A tryptophan on a helix, surrounded by leucines, marked one end of the binding site on the target, a nicotinamide N-methyltransferase-like protein from Anura (frogs and toads), or possibly one domain of it.

Target sequence: MDRSTRKHYHKHEIDSQDIYDTYFSASADKNLLDEVFIFPMKAVFNASKLGHIKGDTLIDISSSASIFHLLPICTYFKDITILEFNDACLKDLQKWLNKEPGAFDWSHASKIVAELEGCR

Starting design, a 69-residue minibinder: SDDRLRNDDGRRRVRVGSADKLDEVLESSSDVFILEFPPFPDDGSPSSASISLLAKDDDGDLIELYFSR

The predicted pose of the binder on its target:
Amino acid sequence: MDRSTRKHYHKHEIDSQDIYDTYFSASADKNLLDEVFIFPMKAVFNASKLGHIKGDTLIDISSSASIFHLLPICTYFKDITILEFNDACLKDLQKWLNKEPGAFDWSHASKIVAELEGCR
Amino acid sequence: SDDRLRNDDGRRRVRVGSADKLDEVLESSSDVFILEFPPFPDDGSPSSASISLLAKDDDGDLIELYFSR
Repeated sequence: MDRSTRKHYHKHEIDSQDIYDTYFSASADKNLLDEVFIFPMKAVFNASKLGHIKGDTLIDISSSASIFHLLPICTYFKDITILEFNDACLKDLQKWLNKEPGAFDWSHASKIVAELEGCR
Repeated sequence: SDDRLRNDDGRRRVRVGSADKLDEVLESSSDVFILEFPPFPDDGSPSSASISLLAKDDDGDLIELYFSR
């Protein structure tokens, strides 16, 4: 584990609901969505075009309870492990995985990935 | 399907865990790709969004396959 990664992401309690509402929800400010939601999805989509990244295992390391960045590349892997630095964010990810009430909605991200893959 | 990651292909296994286990996961796995997405520094602002995709080489060292900012 990189020391700088731990220092940057584990020092404070993270309000994952506020992060989702501010940066990732369908209703978030468009300028923020372009920078921290749309751009990462497009970047991962571009990475998926490397032609030989079809493998067995993907490890995701991130600092938020987000999964949208995985959507463009997840079909290339049989096993995906999502590692989260913050306990509250880990609980949110578990809630999402188990389809529990209150889990964050990522359906708008799924639509964007489908559009990227369709390439009208 | 509503969710291509969680259930949509029916054949994908997804697990969540603490990042404190990263070194253990890396050492126990041989054909591994790593996606790193650190959007938020300590102050909670998105100072820059960057994406790294890494793979383990034959010697077990991490090499960067893709980086975007």

Every structure and binding outcome described here was predicted by computation, and none was measured.

In the starting model, the binder's first helix lay against that tryptophan, Trp96. Its first strand paired with target residues Ile80 to Glu84, and its second with Thr57 to Ile61, while later segments covered the target helix bearing Pro40 and Val44. Each step was compared with the parent sequence, the best design up to then, and edits were carried forward only if they improved on it.

## Step 1: positions 19, 23, 33 and 42

With A19L, D23Y, F33W and D42E, computed binding went down. Binder Trp33 kept the strand pairing, reached target His52 and Leu58, and hydrogen-bonded to the Lys54 backbone. Leu19 added target Ile61, which binder Leu22 lost, while Tyr23 and Glu42 made little or no contact. The added contacts did not explain the decline, and no single edit could be blamed.

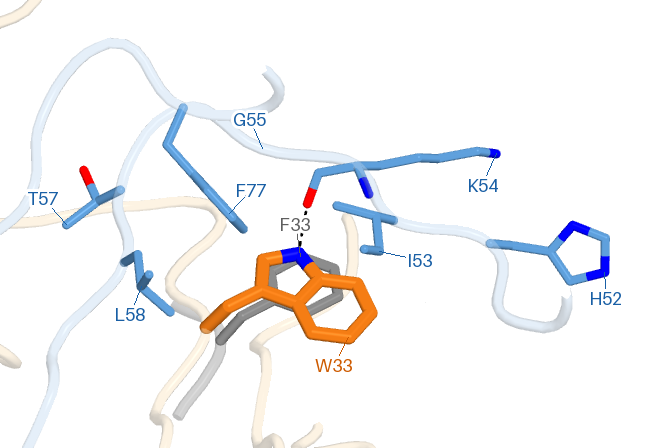
F33W with target His52, Ile53, Lys54 and Phe77; close-ups show the old side chain in gray, the new in orange and the target in blue. Here and below, any dashes link polar atoms that lie close in one sampled model; a bond that most other predictions lack is treated as absent in the text.

## Step 2: positions 15, 25, 41 and 68

Predicted affinity was lower after R15F, V25P, P41E and S68T. Binder Phe15 retained its backbone bonds and added target Thr81, but Pro25 lost the contact valine had made with target Ile59. Proline lacks a backbone NH and may have disturbed the binder's second helix. Positions 41 and 68 remained peripheral.

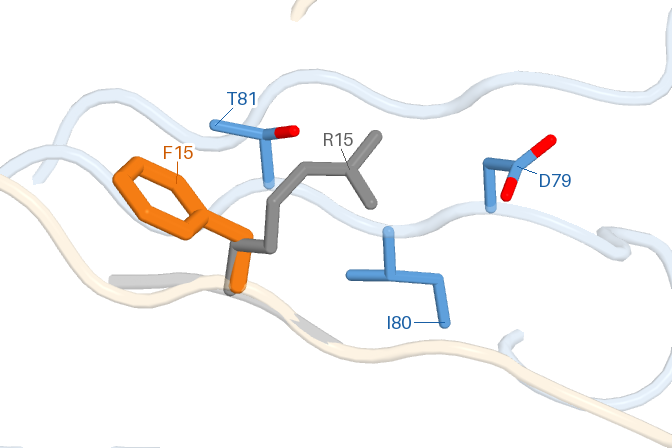
R15F beside target Asp79, Ile80 and Thr81.

## Step 3: positions 13, 40, 51 and 65

R13Y, F40G, I51Q and L65F left computed binding about the same. Binder Gly40 gave up the contacts with target Ile19, Tyr23, Phe24 and Ser64, and Gln51 withdrew from Pro40, Ala43 and Val44. Tyr13 lost the salt bridge to target Asp79, while Phe65 gained His52. Such losses suggested that these contacts were dispensable or were offset elsewhere.

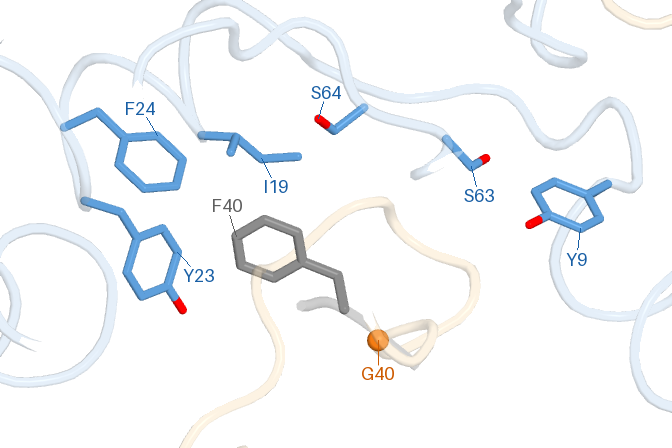
F40G with target Ile19, Tyr23, Phe24 and Ser64.

## Step 4: position 16

V16N alone was predicted to diminish binding. Binder Val16 had sat among target Ile82, Leu90, Leu93 and Gln94. Asparagine occupied much the same place, trading Gln94 for Leu97. The likely cost was burying a polar amide among hydrocarbon side chains that could not hydrogen-bond to it.

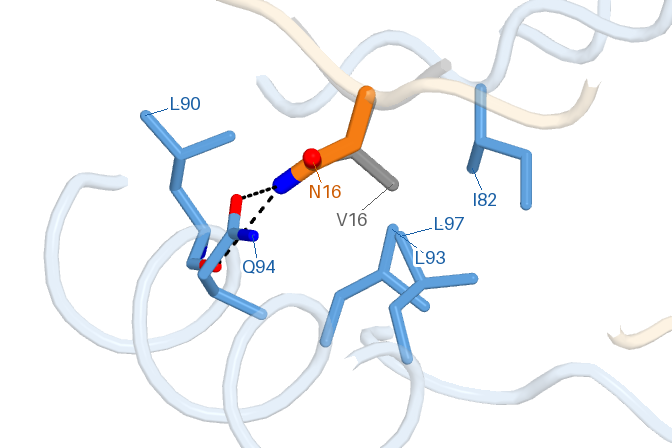
V16N among target Ile82, Leu90, Leu93, Gln94 and Leu97.

## Step 5: positions 32, 33, 38 and 39

Predicted affinity was essentially unchanged by V32I, F33D, P38K and P39L. Binder Ile32 touched target Thr57 and Ile59 as valine had. Asp33 lost target Ile53 but preserved the strand pairing and hydrogen-bonded to the Gly55 backbone. Lys38 made no lasting contact, whereas Leu39 reached target Phe24 and Val36, possibly compensating for the lost ring at 33.

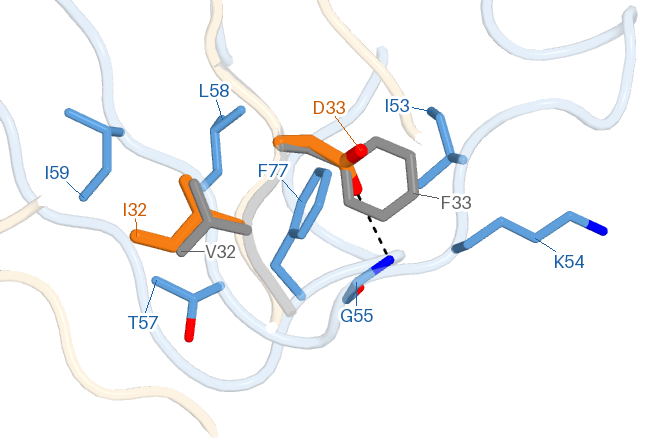
F33D and V32I with target Ile53, Gly55, Thr57, Ile59 and Phe77.

## Step 6: positions 6, 12, 16 and 40

Computed binding went down with R6L, R12W, V16I and F40W. Binder Arg6 had hydrogen-bonded to the backbone of target Trp96, and Arg12 to those of Cys74 and Phe77; neither replacement side chain could be seen to do so. Ile16 lost target Leu90 and Gln94 while gaining Leu97, and Trp40 lost Tyr23. Any of these changes could have contributed.

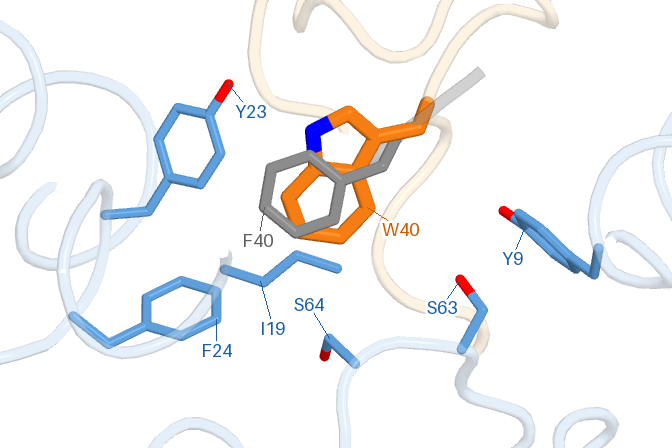
F40W near target Ile19, Tyr23, Phe24 and Ser64.

## Step 7: position 37

F37L made no appreciable difference to predicted affinity. Like phenylalanine, binder Leu37 lay against target Pro40 and His69. It lost Phe68, and its backbone hydrogen bond moved from target Ile61 to Ser62. A smaller hydrophobic side chain apparently sufficed here.

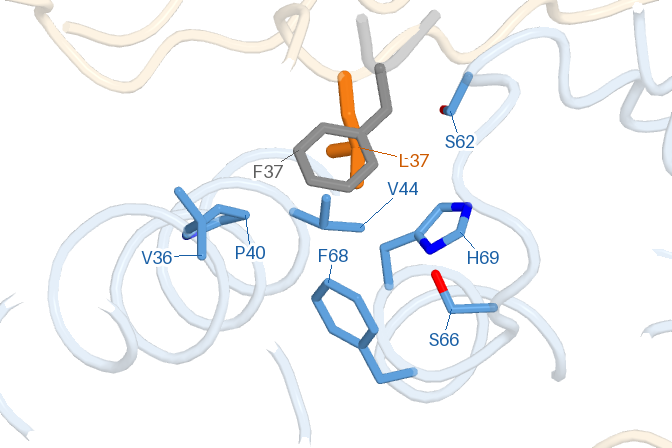
F37L with target Pro40, Ser62, Phe68 and His69.

## Step 8: positions 5, 19, 31 and 65

Together, L5E, A19V, D31Q and L65M were predicted to diminish binding. Binder Leu5 had nestled among target Ile67, Leu70, Leu71, Cys74 and Trp96. Glu5 lost all of these, and its neighbours Arg4 and Arg6 also shed contacts. Val19 lost target Leu83, Gln31 paired with the Thr57 backbone, and Met65 stayed clear. A charge facing a nonpolar patch was a plausible cause, although L5E was not tested alone.

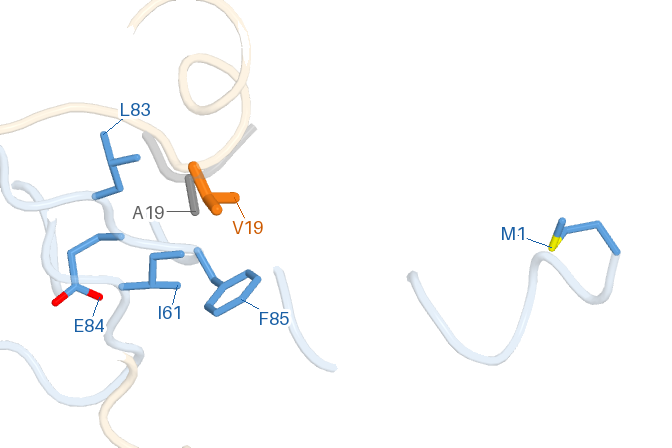
A19V beside target Leu83, Glu84 and Phe85.

## Step 9: position 36

After E36D, computed binding held steady. Binder Asp36 retained the contact with target Ile61 and formed salt bridges to target Arg3 and Lys7. Ion pairs near a chain end are often exposed and mobile, which might explain why they brought no gain.

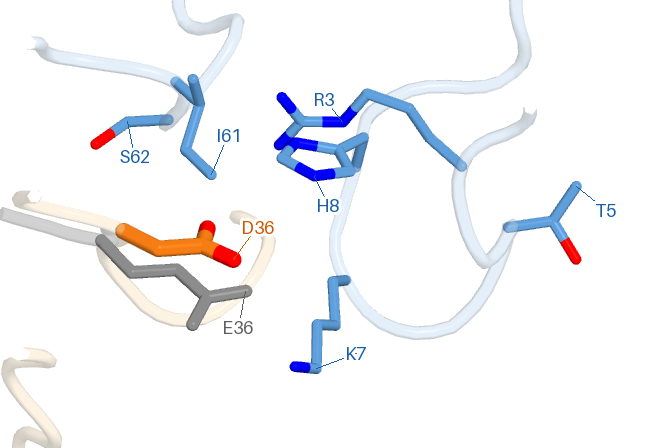
E36D with target Arg3, Lys7 and Ile61.

## Step 10: position 26

L26N gave a lower predicted affinity. Binder Leu26 had only grazed target Ile59, and asparagine made no persistent contact, so the direct loss seemed too small to explain the result. Asparagine favors helices less than leucine does and may have unsettled the binder's second helix.

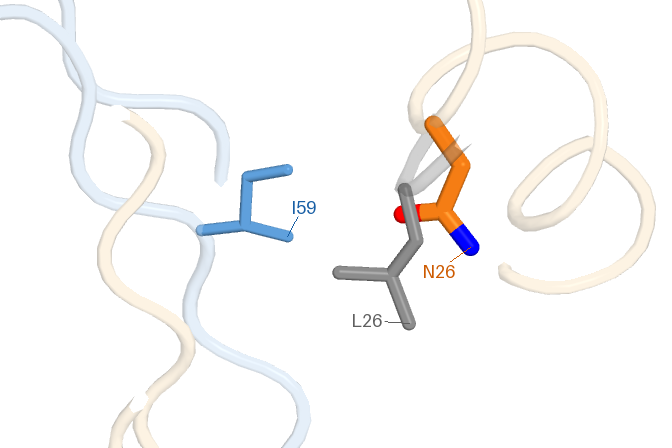
L26N near target Ile59.

## Step 11: positions 19, 35, 36 and 45

The combination of A19M, L35M, E36K and S45T was predicted to leave binding much as it was. Binder Met19 added target Ile61, and Met35 extended beyond Val44 to His69 and Ile73. Lys36 still touched target Ile61, and Thr45 only brushed Tyr23. Binder Ile51 lost target Ala43 and Val44, perhaps cancelling the gains.

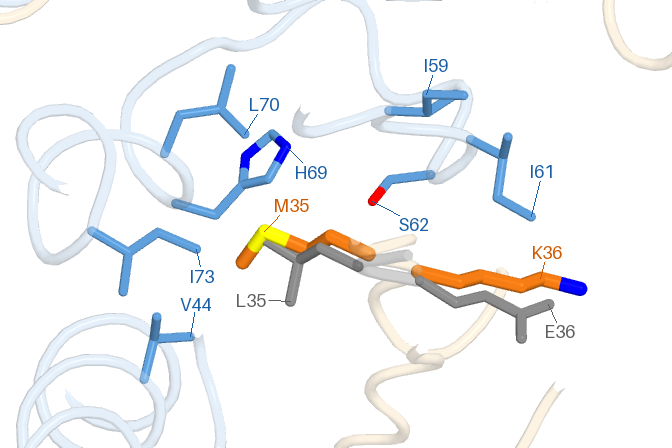
L35M and E36K with target Val44, Ile61, His69 and Ile73.

## Step 12: position 19

Computed binding went down for A19N. Binder Asn19 kept alanine's backbone pairing with target Glu84 and its contacts with Leu83 and Phe85, and added a hydrogen bond to target Arg6. That bond may not have repaid the cost of placing an amide against nonpolar neighbours. Size alone was an unlikely explanation, since methionine had been tolerated in step 11.

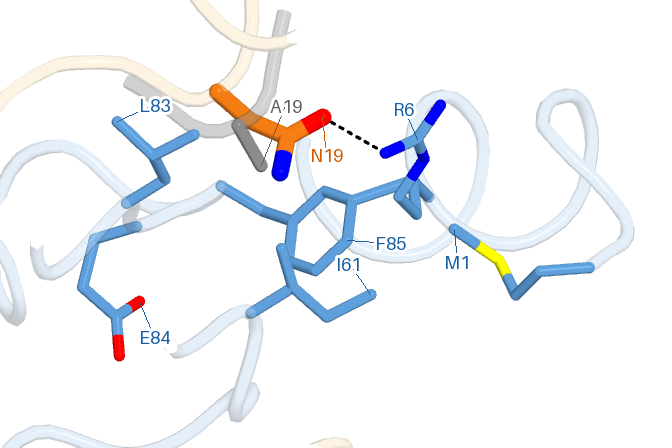
A19N with target Arg6, Leu83, Glu84 and Phe85.

## Step 13: position 36

On its own, E36R was predicted to diminish binding. Binder Arg36 retained only a glancing contact with target Ile61. The target's basic N-terminal segment was nearby, but lysine had been tolerated here in step 11, so simple charge repulsion was not a convincing explanation.

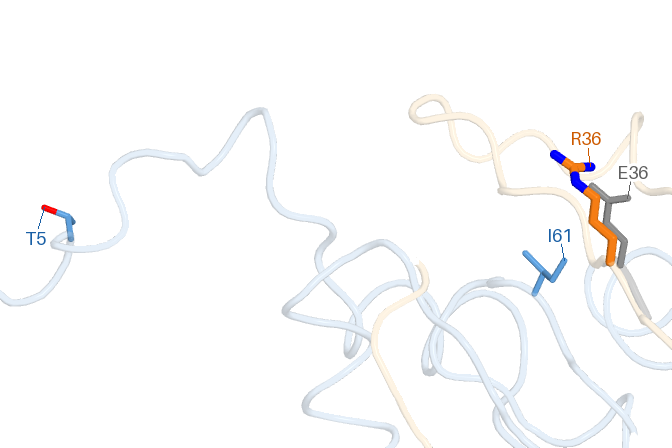
E36R near target Thr5 and Ile61.

## Step 14: position 49

Predicted affinity stayed level with A49R. Binder Ala49 had touched target Phe39, whereas arginine lay against Val36. This loop position probably left room for the charged tip to remain in solvent.

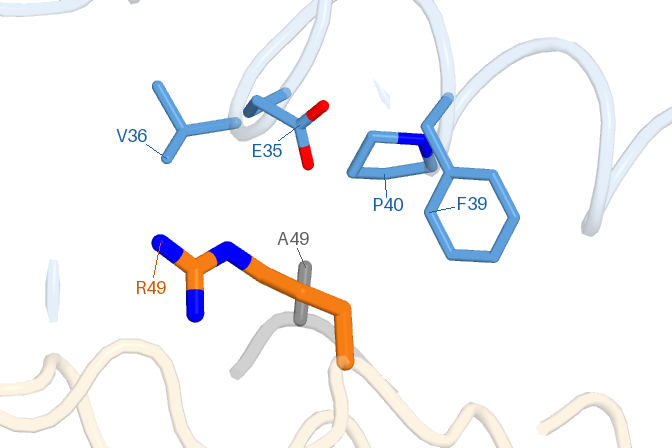
A49R with target Glu35, Val36, Phe39 and Pro40.

## Step 15: position 33

With F33M, computed binding went up, and the edit entered the parent sequence. Binder Met33 preserved the strand pairing and the contacts with target Ile53 and Phe77, exchanging Gly55 for Lys54. Nearby, binder Asp31 gained a backbone bond to target Asp56, and Leu26 settled against Ile59, though similar shifts had occurred without benefit. Flexible methionine may have fitted this nonpolar recess better than a rigid ring.

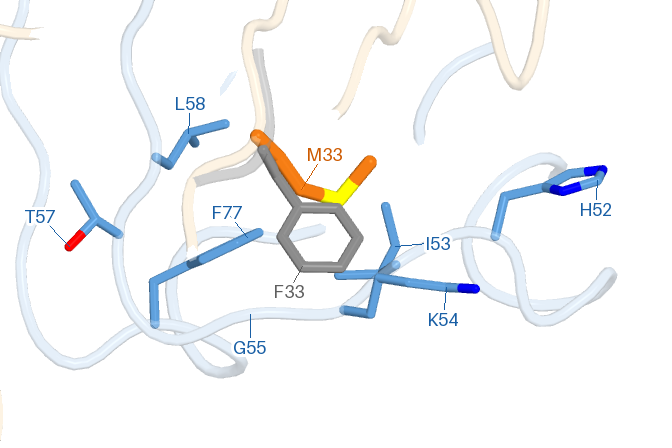
F33M with target Ile53, Lys54, Gly55 and Phe77.

## Step 16: position 35

L35I was predicted to boost binding and was carried forward alongside F33M. In the parent sequence, binder Leu35 touched target Val44 and His69. Isoleucine kept both and added Leu58, Asp60 and Leu70, while binder Met33 also reached Leu58. Its branching at the beta carbon suits a strand and probably tightened the fit, outweighing a lost salt bridge between binder Glu36 and target Arg6 and a lost backbone bond at Phe37.

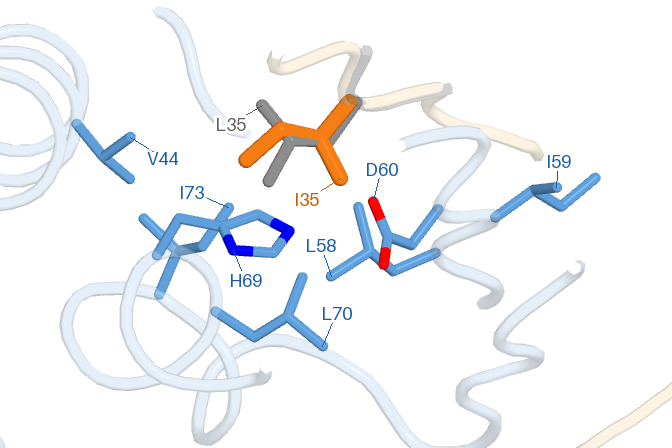
L35I among target Val44, Leu58, Asp60, His69 and Leu70.

## Step 17: position 32

V32L had no clear effect on computed binding and was not kept. Binder Leu32 stayed against target Thr57 but lost Ile59, as did binder Leu26. With isoleucine also tolerated in step 5, this position appeared permissive toward aliphatic side chains.

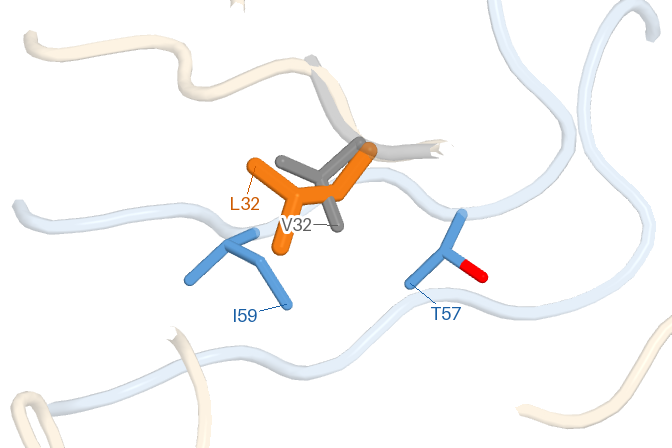
V32L beside target Thr57 and Ile59.

## Step 18: positions 12, 18, 34 and 36

Predicted affinity was higher with R12K, S18T, I34V and E36R, and all were retained. Binder Lys12 lost arginine's bonds to the backbone of target Cys74 and Phe77. Thr18 remained marginal, and Val34 and Arg36 both touched target Ile61 as their predecessors had. In the first helix, binder Asp2 gained target Trp96, Asp3 formed a salt bridge with Lys99, and Arg4 reached Thr75. This resettling may have helped, but no edit could be credited individually. E36R had been unfavorable alone, so it either depended on context or was outweighed here.

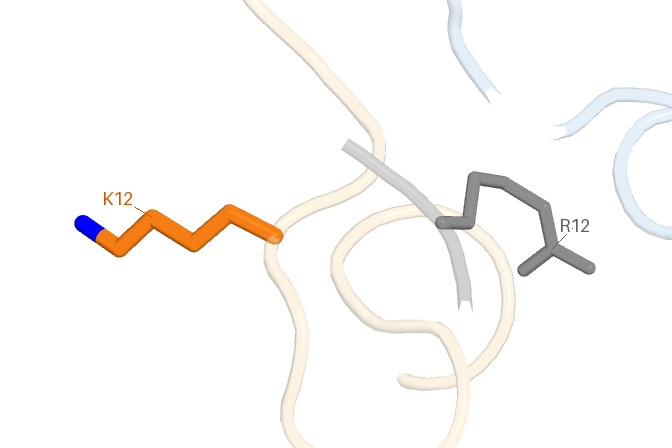
R12K, with the old binder laid onto the new pose and no target residue close enough to be drawn.

## The resulting design

The best design carried R12K, S18T, F33M, I34V, L35I and E36R. Its predicted affinity was far higher than that of the starting design, and its interface was modelled with confidence.

Final sequence: SDDRLRNDDGRKRVRVGTADKLDEVLESSSDVMVIRFPPFPDDGSPSSASISLLAKDDDGDLIELYFSR

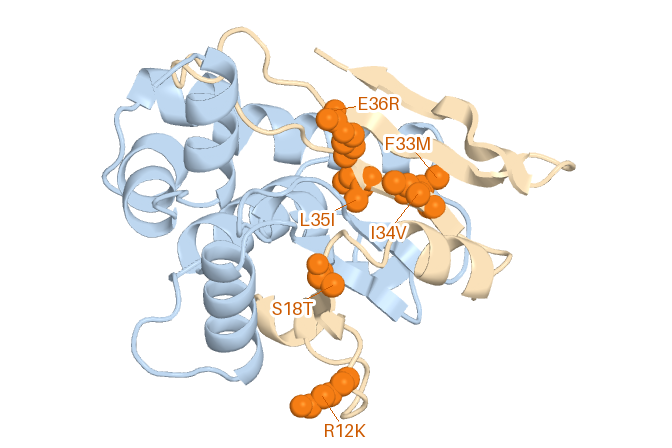
The whole final complex, with the target in pale blue, the binder in pale orange and side chains that differ from the start as orange spheres.

## What the target favored

The predictions favored a binder that paired with both target strands, through positions 13 to 19 along Ile80 to Glu84 and positions 31 to 35 along Asp56 to Ile61. The clearest side-chain preferences were methionine at 33, against target Ile53, Leu58 and Phe77, and isoleucine at 35, against Leu58, His69 and Leu70. Valine suited position 16 beside target Ile82, Leu90 and Leu93, alanine suited 19 beside Phe85, and leucine suited 26 near Ile59. Evidence from combined edits also supported keeping binder Leu5 and Arg6 against target Trp96.

The predictions argued against asparagine at binder positions 16, 19 and 26 and, less directly, against a charge at 5 or proline at 25. Positions 32, 37 and 49 tolerated substitution, and position 36 showed no consistent charge preference. Added bulk or new salt bridges did not reliably raise computed binding, which responded best to well-fitted nonpolar side chains on the paired strands.